# Mutating an antibody Fv against a PilZ domain-containing protein

The target is a PilZ domain-containing protein from Sphingomonadales: MQDHHSLGAARRATRLKLFEPVLLRVQGLPVRAHLLDLSMTGALAHSDSPPQVGDHVVIEASALSVAGRVMWVRAKRFGVHFDLPLPQFTVDRVVRGD

The starting Fv, numbered sequentially along each chain: VH: QVQLVQSGAEVKKPGASVKVSCKASGYISIYDDINWMRQAPGQGLEWMGWIELRNGVTTYADKFQGRVTFTLDTSISTAYMELSRLRSDDTAVYYCAREKLTSVSPVVDKWGQGTLVTVSS VL: DVVMTQSPLSLPVTLGQPASISCRSSQSLELVNGFQALHWYLQKPGQSPQLLIYLASNRAWGVPDRFSGSGSGTDFTLKISRVEAEDVGVYYCMQNVGDTLTFGQGTKLEIK

The two are predicted to dock like this:
């Protein structure tokens, strides 16, 4: 079955099911979360203890450390827009799971 | 891209229920939401609520709380909207729409073709 | 609830001329970092709505560049630089800043 992306230039199908455990730091305090999608400019995430809209957060995993602002929250899901974009090679490493 | 195909038109009597289906074909992420809207003849669009595809958690607009139920059958990639205790002013075209989550904002980007529900005695 | 108010509600336009539609919200639609949770849709006669502009100013895929959106906070505008026959329909603004969605009343654009 062929997979598709929308809203402009599509990311390739290799990003279909990102569900990576990460640590979310909210004012330095760690919160468990999962990364649902990642691009150079932002992330889609999930947490049982989500941050609030406007929070400055840091998303940390073995290959990733990126700061950004929480743009929206819907129950346990939220979007983060990064303060500075990630290099594409970092995004590719996280999506691959290296 | 994603395509949403809805069930055919329905005619109902007051007091009955209607169940409209919305089948997704092509790619749709389990992290997206399916919204339901309606449009009475000659009127504007009215939001009814959404269902989260991952876990079936629902959010209903206050006006429809207690009368509407959203459900999923993930085995056939289909969302359902059931509206009960129908009244003549429930006559409308009912739409499903995919809301894609982005890092900046969720965006409703794809709509089904609509399902006319007519409620008359 | 966030109330969305469009003007005009009826917009007759001569083919080839510009058109402008205003949308006002009862609350700011500004997200963090200046993004705006305001989107525009076109419903052509007999069709379902289609996305034109998202986040106030971004054209959706396949939307001609004669369409542009602008605005911030509570005040937003959709412009069509040169109206074509295929642009006929009802235009809606919509906000999703929180956990409810609300639409403007619609602006019916027609060729006079």
């Amino acid at each position: 079955m062929q997979d598709h992306h929308s809203l402009g230039a599509a990311r390739r199908a290799t990003r279909l099911k990102l569900f990576e455990p990460v640590l979310l730091r909210v004012q330095g305090l760690p919160v468990r979360a999962h990364l649902l999608d990642l691009s150079m400019t932002g992330a889609l995430a999930h947490s049982d203890s989500p941050p609030q809209v406007g929070d400055h957060v840091v998303i940390e995993a073995s290959a990733l450390s990126v700061a950004g602002r929480v743009m929206w929250v819907r129950a346990k899901r939220f979007g983060v827009h990064f303060d500075l974009p990630l290099p594409q090679f970092t995004v590719d490493r996280v999506v691959r799971g290296d | 891209q994603v395509q949403l195909v809805q069930s055919g038109a329905e005619v109902k009597k007051p007091g009955a229920s209607v169940k409209v289906s919305c089948k997704a074909s092509g790619y749709i992420s389990i992290y997206d939401d399916i919204n339901w809207m309606r449009q009475a003849p000659g009127q504007g669009l009215e939001w009814m609520g959404w269902i989260e595809l991952r876990n079936g958690v629902t959010t209903y607009a206050d006006k429809f709380q207690g009368r509407v139920t959203f459900t999923l059958d993930t085995s056939i990639s289909t969302a359902y909207m059931e509206l009960s205790r129908l009244r003549s002013d429930d006559t409308a075209v009912y739409y499903c729409a995919r809301e894609k989550l982005t890092s900046v904002s969720p965006v409703v980007d794809k709509w089904g073709q609509g399902t006319l529900v007519t409620v008359s005695s | 609830d966030v109330v969305m108010t469009q003007s005009p509600l009826s917009l007759p336009v001569t083919l080839g001329q510009p058109a402008s539609i205003s949308c006002r919200s009862s609350q700011s639609l500004e997200l963090v970092n200046g993004f705006q949770a305001l989107h525009w849709y076109l419903q052509k006669p007999g069709q379902s709505p289609q996305l034109l502009i998202y986040l106030a100013s971004n054209r959706a895929w396949g939307v001609p560049d004669r369409f542009s959106g602008s605005g911030s906070g509570t005040d937003f505008t959709l412009k069509i630089s040169r109206v074509e026959a295929e642009d006929v329909g009802v235009y809606y603004c919509m906000q999703n800043v929180g956990d409810t969605l609300t639409f403007g009343q619609g602006t019916k654009l027609e060729i006079k």

All structures and outcomes here are computational predictions, and none comes from an assay.

Trial 1. With heavy-chain R54K and S103K and light-chain L31F in place, the binder is predicted to fall far short of its parent, the starting design. In the parent, heavy-chain Arg54 rests on target Phe19, while heavy-chain Ser103 sits against target Gly42 and Ala43, its backbone hydrogen-bonded to target Trp72. Light-chain Leu31 grazes target Met71. The variant cannot be placed reliably, so the cause stays open.

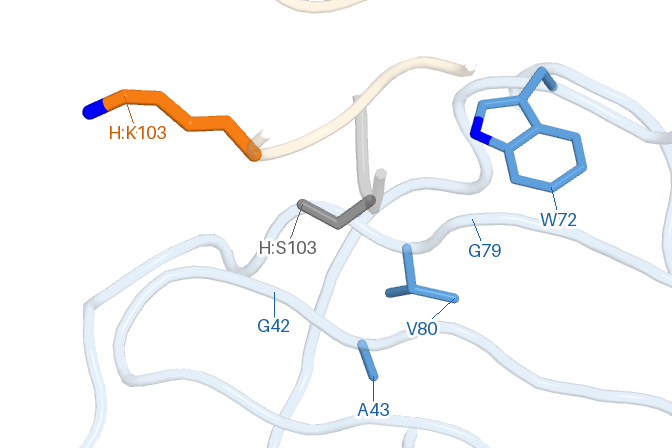
Heavy-chain S103K, laid onto the parent's pose near target Gly42, Ala43 and Trp72, with the old side chain gray, the new one orange and target residues blue. Dashes in these pictures mark polar contacts in a single prediction; the text follows the consensus of the predictions, so the two can differ.

Trial 2. When light-chain V32A and N33L are applied, predicted binding strengthens. In CDR-L1, Ala32 keeps valine's contacts with target Arg69 and Met71, and Leu33 settles against both, where asparagine only brushed them. Leucine plausibly suits methionine and the hydrocarbon stem of arginine. The pose also shifts, and light-chain Asp99 hydrogen-bonds to the backbone of target Ala75. This variant becomes the parent.

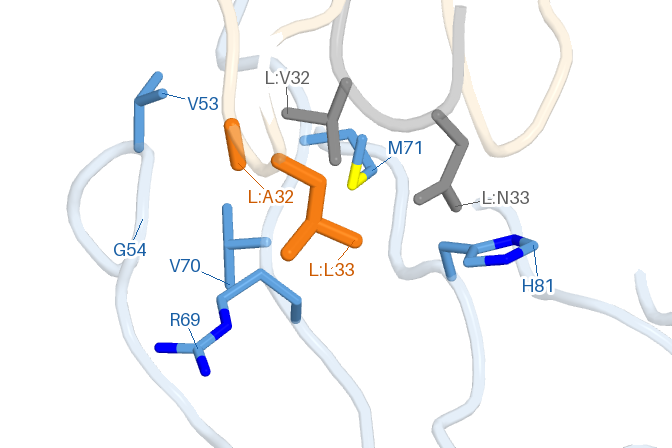
Light-chain V32A and N33L beside target Arg69, Met71 and His81.

Trial 3. Relative to the parent, heavy-chain E99Q and S105M make the Fv a poorer predicted binder. In CDR-H3, Met105 lies against target Trp72, which serine hardly reached, but neutral Gln99 gives up the salt bridge to target Arg74. Heavy-chain Asp33 loses its bridge to that arginine too. The added packing apparently cannot repay the lost charge pairing.

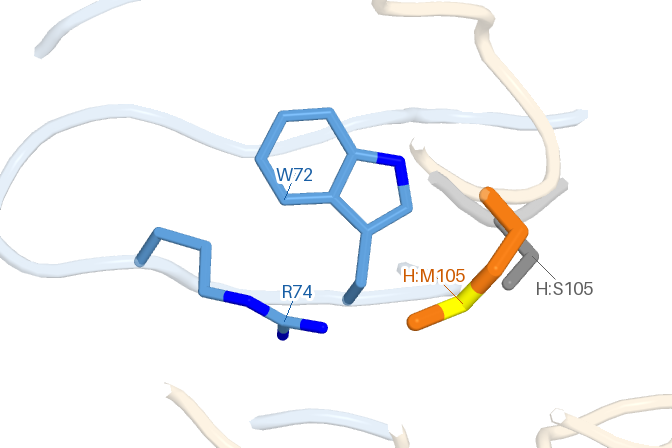
Heavy-chain S105M with target Trp72 and Arg74.

Trial 4. Per the model, heavy-chain E52D with light-chain L31M and L33G probably leaves affinity about the same. The shorter heavy-chain Asp52 still pairs with target Arg77. Light-chain Gly33 drops leucine's contacts with target Arg69 and Met71, while light-chain Met31 moves onto that methionine, perhaps compensating. The parent stays.

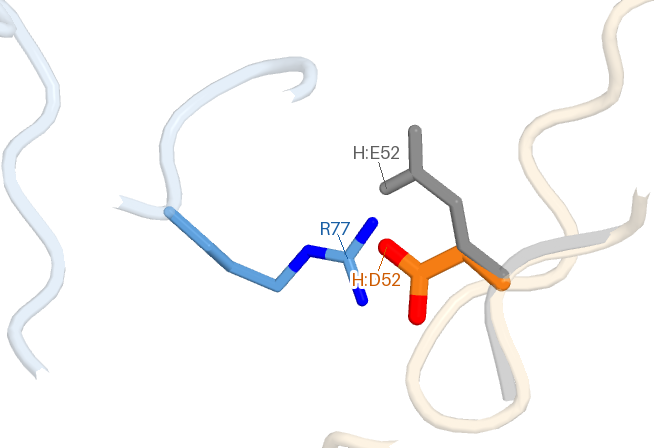
Heavy-chain E52D beside target Arg77, with the parent laid onto the new pose.

Trial 5. With heavy-chain L101T and P106D and light-chain L101F in place, predicted binding falls sharply. In the parent, heavy-chain Leu101 and Pro106 both cover target Trp72, and light-chain Leu101 skims target Arg74. Polar replacements may serve the tryptophan ring poorly, but no dependable pose emerges to confirm this.

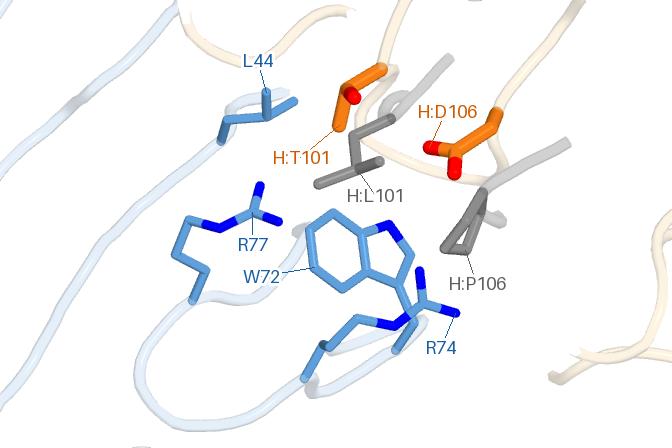
Heavy-chain L101T and P106D among target Leu44, Trp72, Arg74 and Arg77.

Trial 6. Heavy-chain R54E leaves the modelled hold on the target about as it was. In this parent, Arg54 of CDR-H2 only brushes target Phe19 and His46, and glutamate finds no lasting partner. So peripheral a position seems able to absorb a charge reversal. The mutation is not kept.

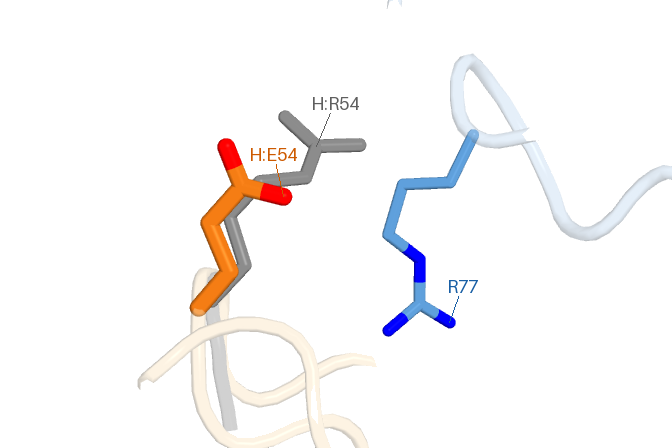
Heavy-chain R54E and target Arg77, with the parent laid onto the new pose.

Trial 7. With heavy-chain D33Y and light-chain L31F and L33F in place, the binder is expected to underperform the parent by a wide margin. Tyrosine cannot reproduce the salt bridges from heavy-chain Asp33 to target Arg74 and Arg77, and the phenylalanines add bulk where the leucines met target Met71. Either change could matter, since the variant has no trustworthy pose to inspect.

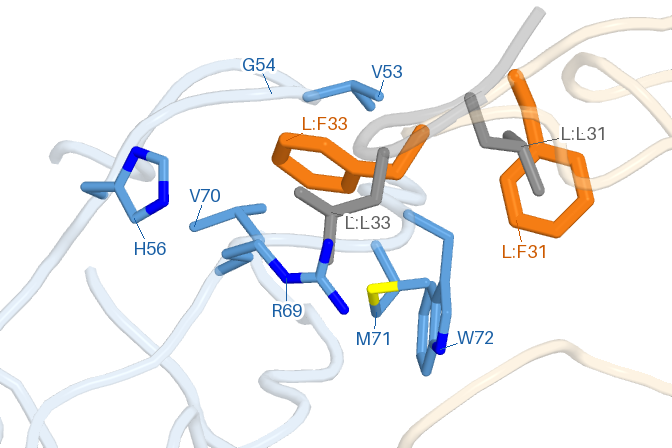
Light-chain L31F and L33F near target Val53, Arg69, Met71 and Trp72.

Trial 8. When heavy-chain Y27I, T102F and S103F are applied, computed binding is essentially unchanged. Heavy-chain Phe103 extends serine's contacts to target Asp37, Ser39 and Leu44. Both phenylalanines keep their hydrogen bonds to target Trp72, which use the binder's backbone. Heavy-chain Ile27 trades a hydrogen bond to target Arg15 for contact with target Ala13. The bulk is tolerated, but the parent stays.

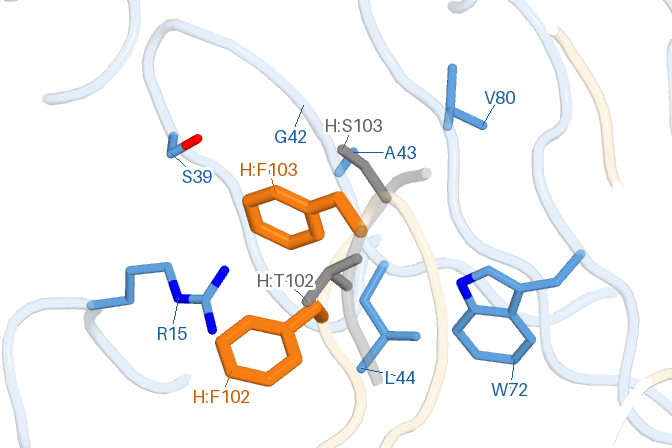
Heavy-chain T102F and S103F with target Ser39, Gly42, Ala43, Leu44 and Trp72.

Trial 9. Relative to the parent, heavy-chain E99R makes the Fv a far poorer predicted binder. A salt bridge to target Arg74 becomes a close approach of positive charges. The pose shifts, and heavy-chain Asp33 loses its bridges to target Arg74 and Arg77. Repulsion from this one mutation seems to unsettle the surrounding charged patch.

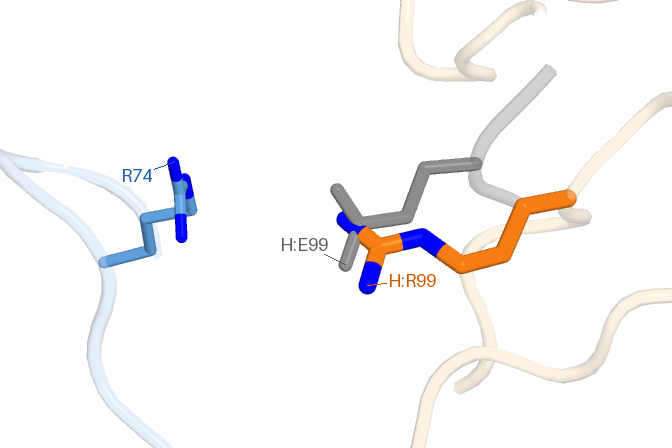
Heavy-chain E99R beside target Arg74.

Trial 10. Per the model, heavy-chain S103V probably does not alter affinity. Valine preserves the contacts with target Gly42 and Ala43 and the backbone bond to target Trp72. It also reaches target His81, while heavy-chain Tyr31 leaves target Leu44. The serine hydroxyl looks dispensable, though valine is not carried forward.

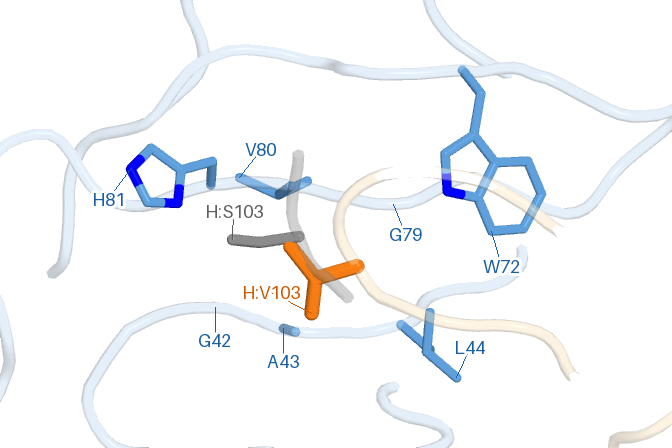
Heavy-chain S103V with target Gly42, Ala43, Trp72 and His81.

Trial 11. With heavy-chain Y27V and E99Q and light-chain L31I in place, predicted binding falls. Heavy-chain Val27 loses tyrosine's hydrogen bond to target Arg15, and light-chain Ile31 only grazes target Met71. Heavy-chain Gln99 again forfeits the salt bridge to target Arg74. That loss, shared with trial 3, is the likeliest cause, although neither trial isolates it.

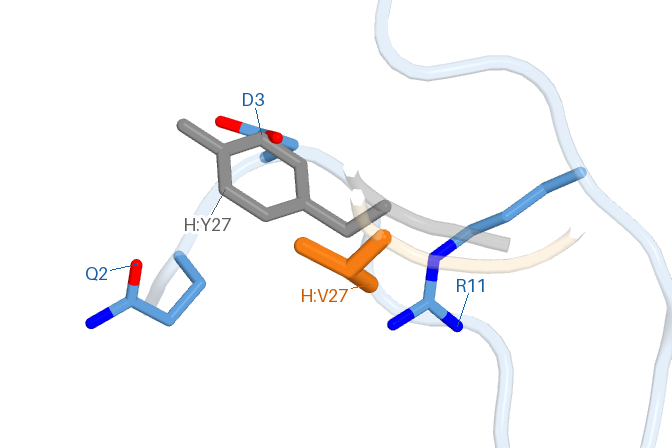
Heavy-chain Y27V near target Gln2, Asp3 and Arg11, with the parent laid onto the new pose.

Trial 12. Heavy-chain E52D and S103A with light-chain F35K leave the modelled hold on the target tighter. Heavy-chain Asp52 keeps the bridge to target Arg77, and heavy-chain Ala103 still fits against target Gly42 and Ala43. Light-chain Lys35 makes less contact with target Met71 than phenylalanine did. These contacts do not explain the gain, but all three mutations pass into the new parent.

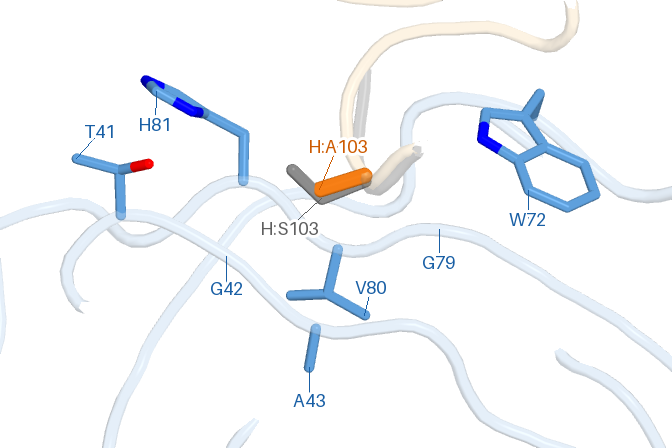
Heavy-chain S103A with target Gly42, Ala43 and Trp72.

Trial 13. With heavy-chain P106K in place, the binder is predicted to outbind the parent. Like proline, lysine lies against target Trp72 and Arg74, despite bringing positive charge near the arginine. Heavy-chain Ile30, Tyr31 and Val104 gain contacts with target His5, Asp37 and His81, respectively, while others lapse, including those of heavy-chain Leu101 with target Leu44 and Arg77. Removing proline's constraint may let CDR-H3 settle differently. This variant becomes the parent.

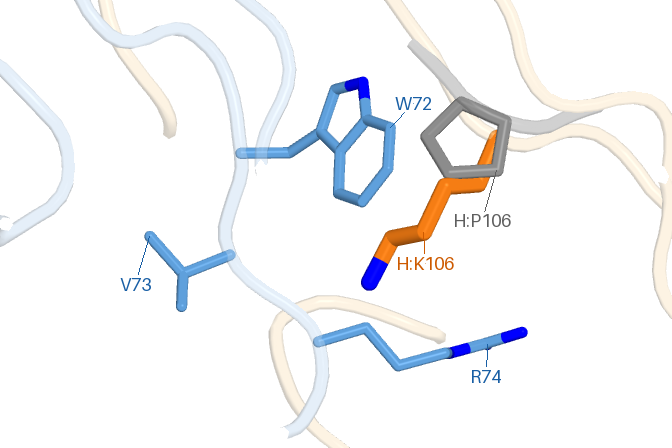
Heavy-chain P106K alongside target Trp72, Val73 and Arg74.

Trial 14. When heavy-chain Y27N and K106Y are applied, binding is expected to weaken greatly. Heavy-chain Asn27 loses tyrosine's contact with target Ser6, and light-chain Leu31 leaves target Val53. Heavy-chain Tyr106 still covers target Trp72 and Arg74, now without a like charge, so the contacts do not account for so large a drop.

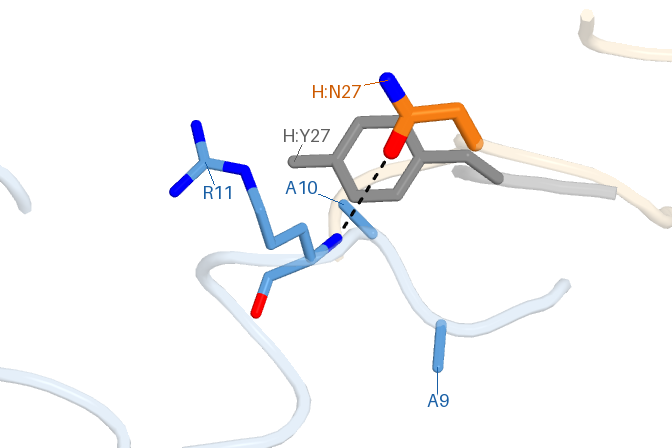
Heavy-chain Y27N near target Ala9, Ala10 and Arg11, with the parent laid onto the new pose.

Trial 15. Relative to the parent, heavy-chain Y31R, R54T and E99D give a roughly equivalent predicted binder. Heavy-chain Asp99 preserves the bridge to target Arg74, suggesting that charge matters more than length there. Heavy-chain Arg31 keeps tyrosine's packing and hydrogen bond with target Leu36, though it approaches the positive target Arg15. Heavy-chain Thr54 no longer reaches that leucine. The parent stays.

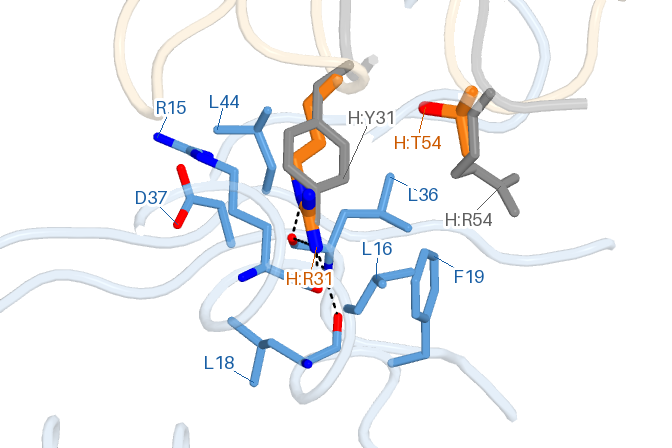
Heavy-chain Y31R and R54T with target Arg15, Phe19, Leu36 and Asp37.

Trial 16. Per the model, heavy-chain T102V and V104F with light-chain A32H probably lower affinity steeply. Heavy-chain Val102 retains the backbone bond to target Trp72, but heavy-chain Phe104 meets target Met71 instead of His81. Light-chain His32 adds contact with target Gly54, while its neighbor Leu33 loses target Arg69. Crowding around the target methionine is one possible explanation.

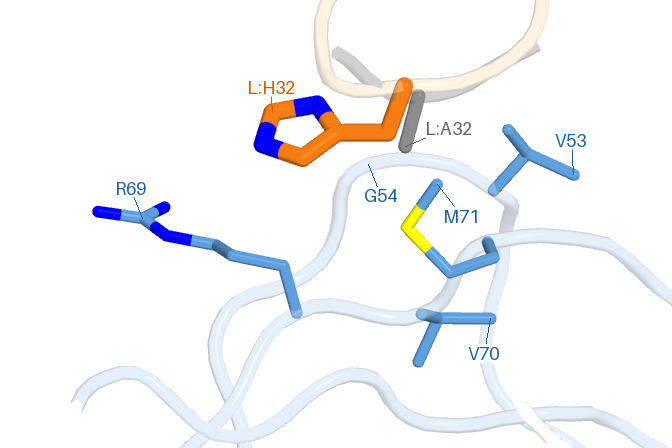
Light-chain A32H with target Gly54, Arg69 and Met71.

Trial 17. With heavy-chain Y31R, D33K and A103Y in place, predicted binding falls far below the parent's. No reliable pose results. Heavy-chain Lys33 is the main suspect, since it puts a positive charge where aspartate paired with target Arg74 and Arg77. Heavy-chain Arg31 and an aromatic ring at heavy-chain position 103 were each tolerated in other combinations.

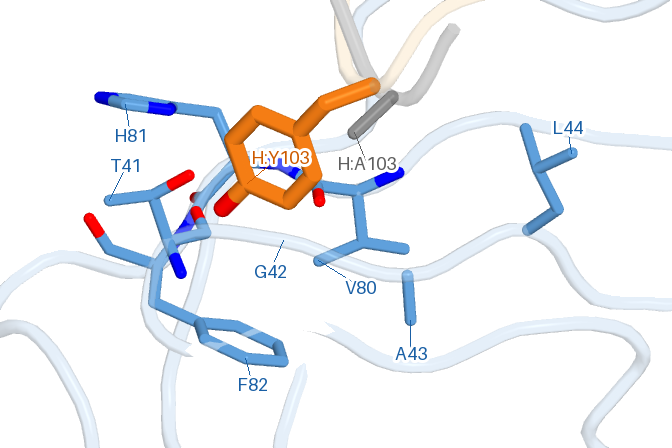
Heavy-chain A103Y, laid onto the parent's pose near target Gly42, Ala43 and His81.

The best design is the variant from trial 13, predicted to bind far better than the start. It carries heavy-chain E52D, S103A and P106K and light-chain V32A, N33L and F35K.

Its sequence: VH: QVQLVQSGAEVKKPGASVKVSCKASGYISIYDDINWMRQAPGQGLEWMGWIDLRNGVTTYADKFQGRVTFTLDTSISTAYMELSRLRSDDTAVYYCAREKLTAVSKVVDKWGQGTLVTVSS VL: DVVMTQSPLSLPVTLGQPASISCRSSQSLELALGKQALHWYLQKPGQSPQLLIYLASNRAWGVPDRFSGSGSGTDFTLKISRVEAEDVGVYYCMQNVGDTLTFGQGTKLEIK

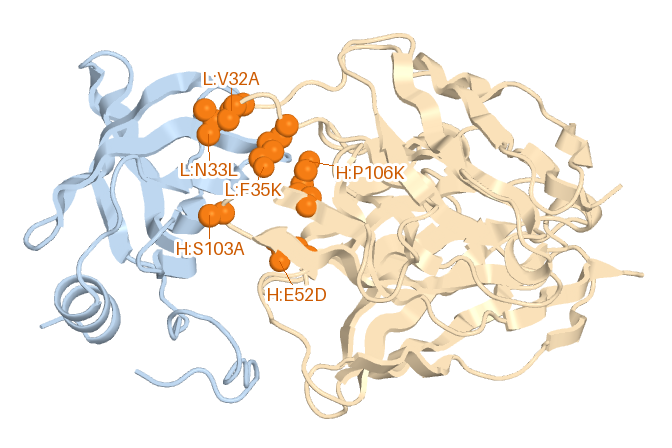
The final complex, with the target pale blue, the binder pale orange and side chains that differ from the start as orange spheres.

Above all, the predictions favor acidic side chains facing target Arg74 and Arg77: aspartate at heavy-chain position 33, and aspartate or glutamate at heavy-chain positions 52 and 99. Every variant that removes the acid at 33 or 99 fares worse, so neutral and especially positive replacements are best avoided.

Around target Trp72, they favor heavy-chain Leu101, a backbone hydrogen bond from heavy-chain position 102, and lysine over proline at heavy-chain position 106. Alanine is enough at heavy-chain position 103, against target Gly42 and Ala43, and added bulk shows no benefit. At target Arg69 and Met71, they favor small light-chain Ala32 beside hydrophobic Leu33. Aromatic rings at light-chain positions 31 to 33 or heavy-chain positions 104 and 106 appear only in much poorer variants and deserve caution, though none is tested alone.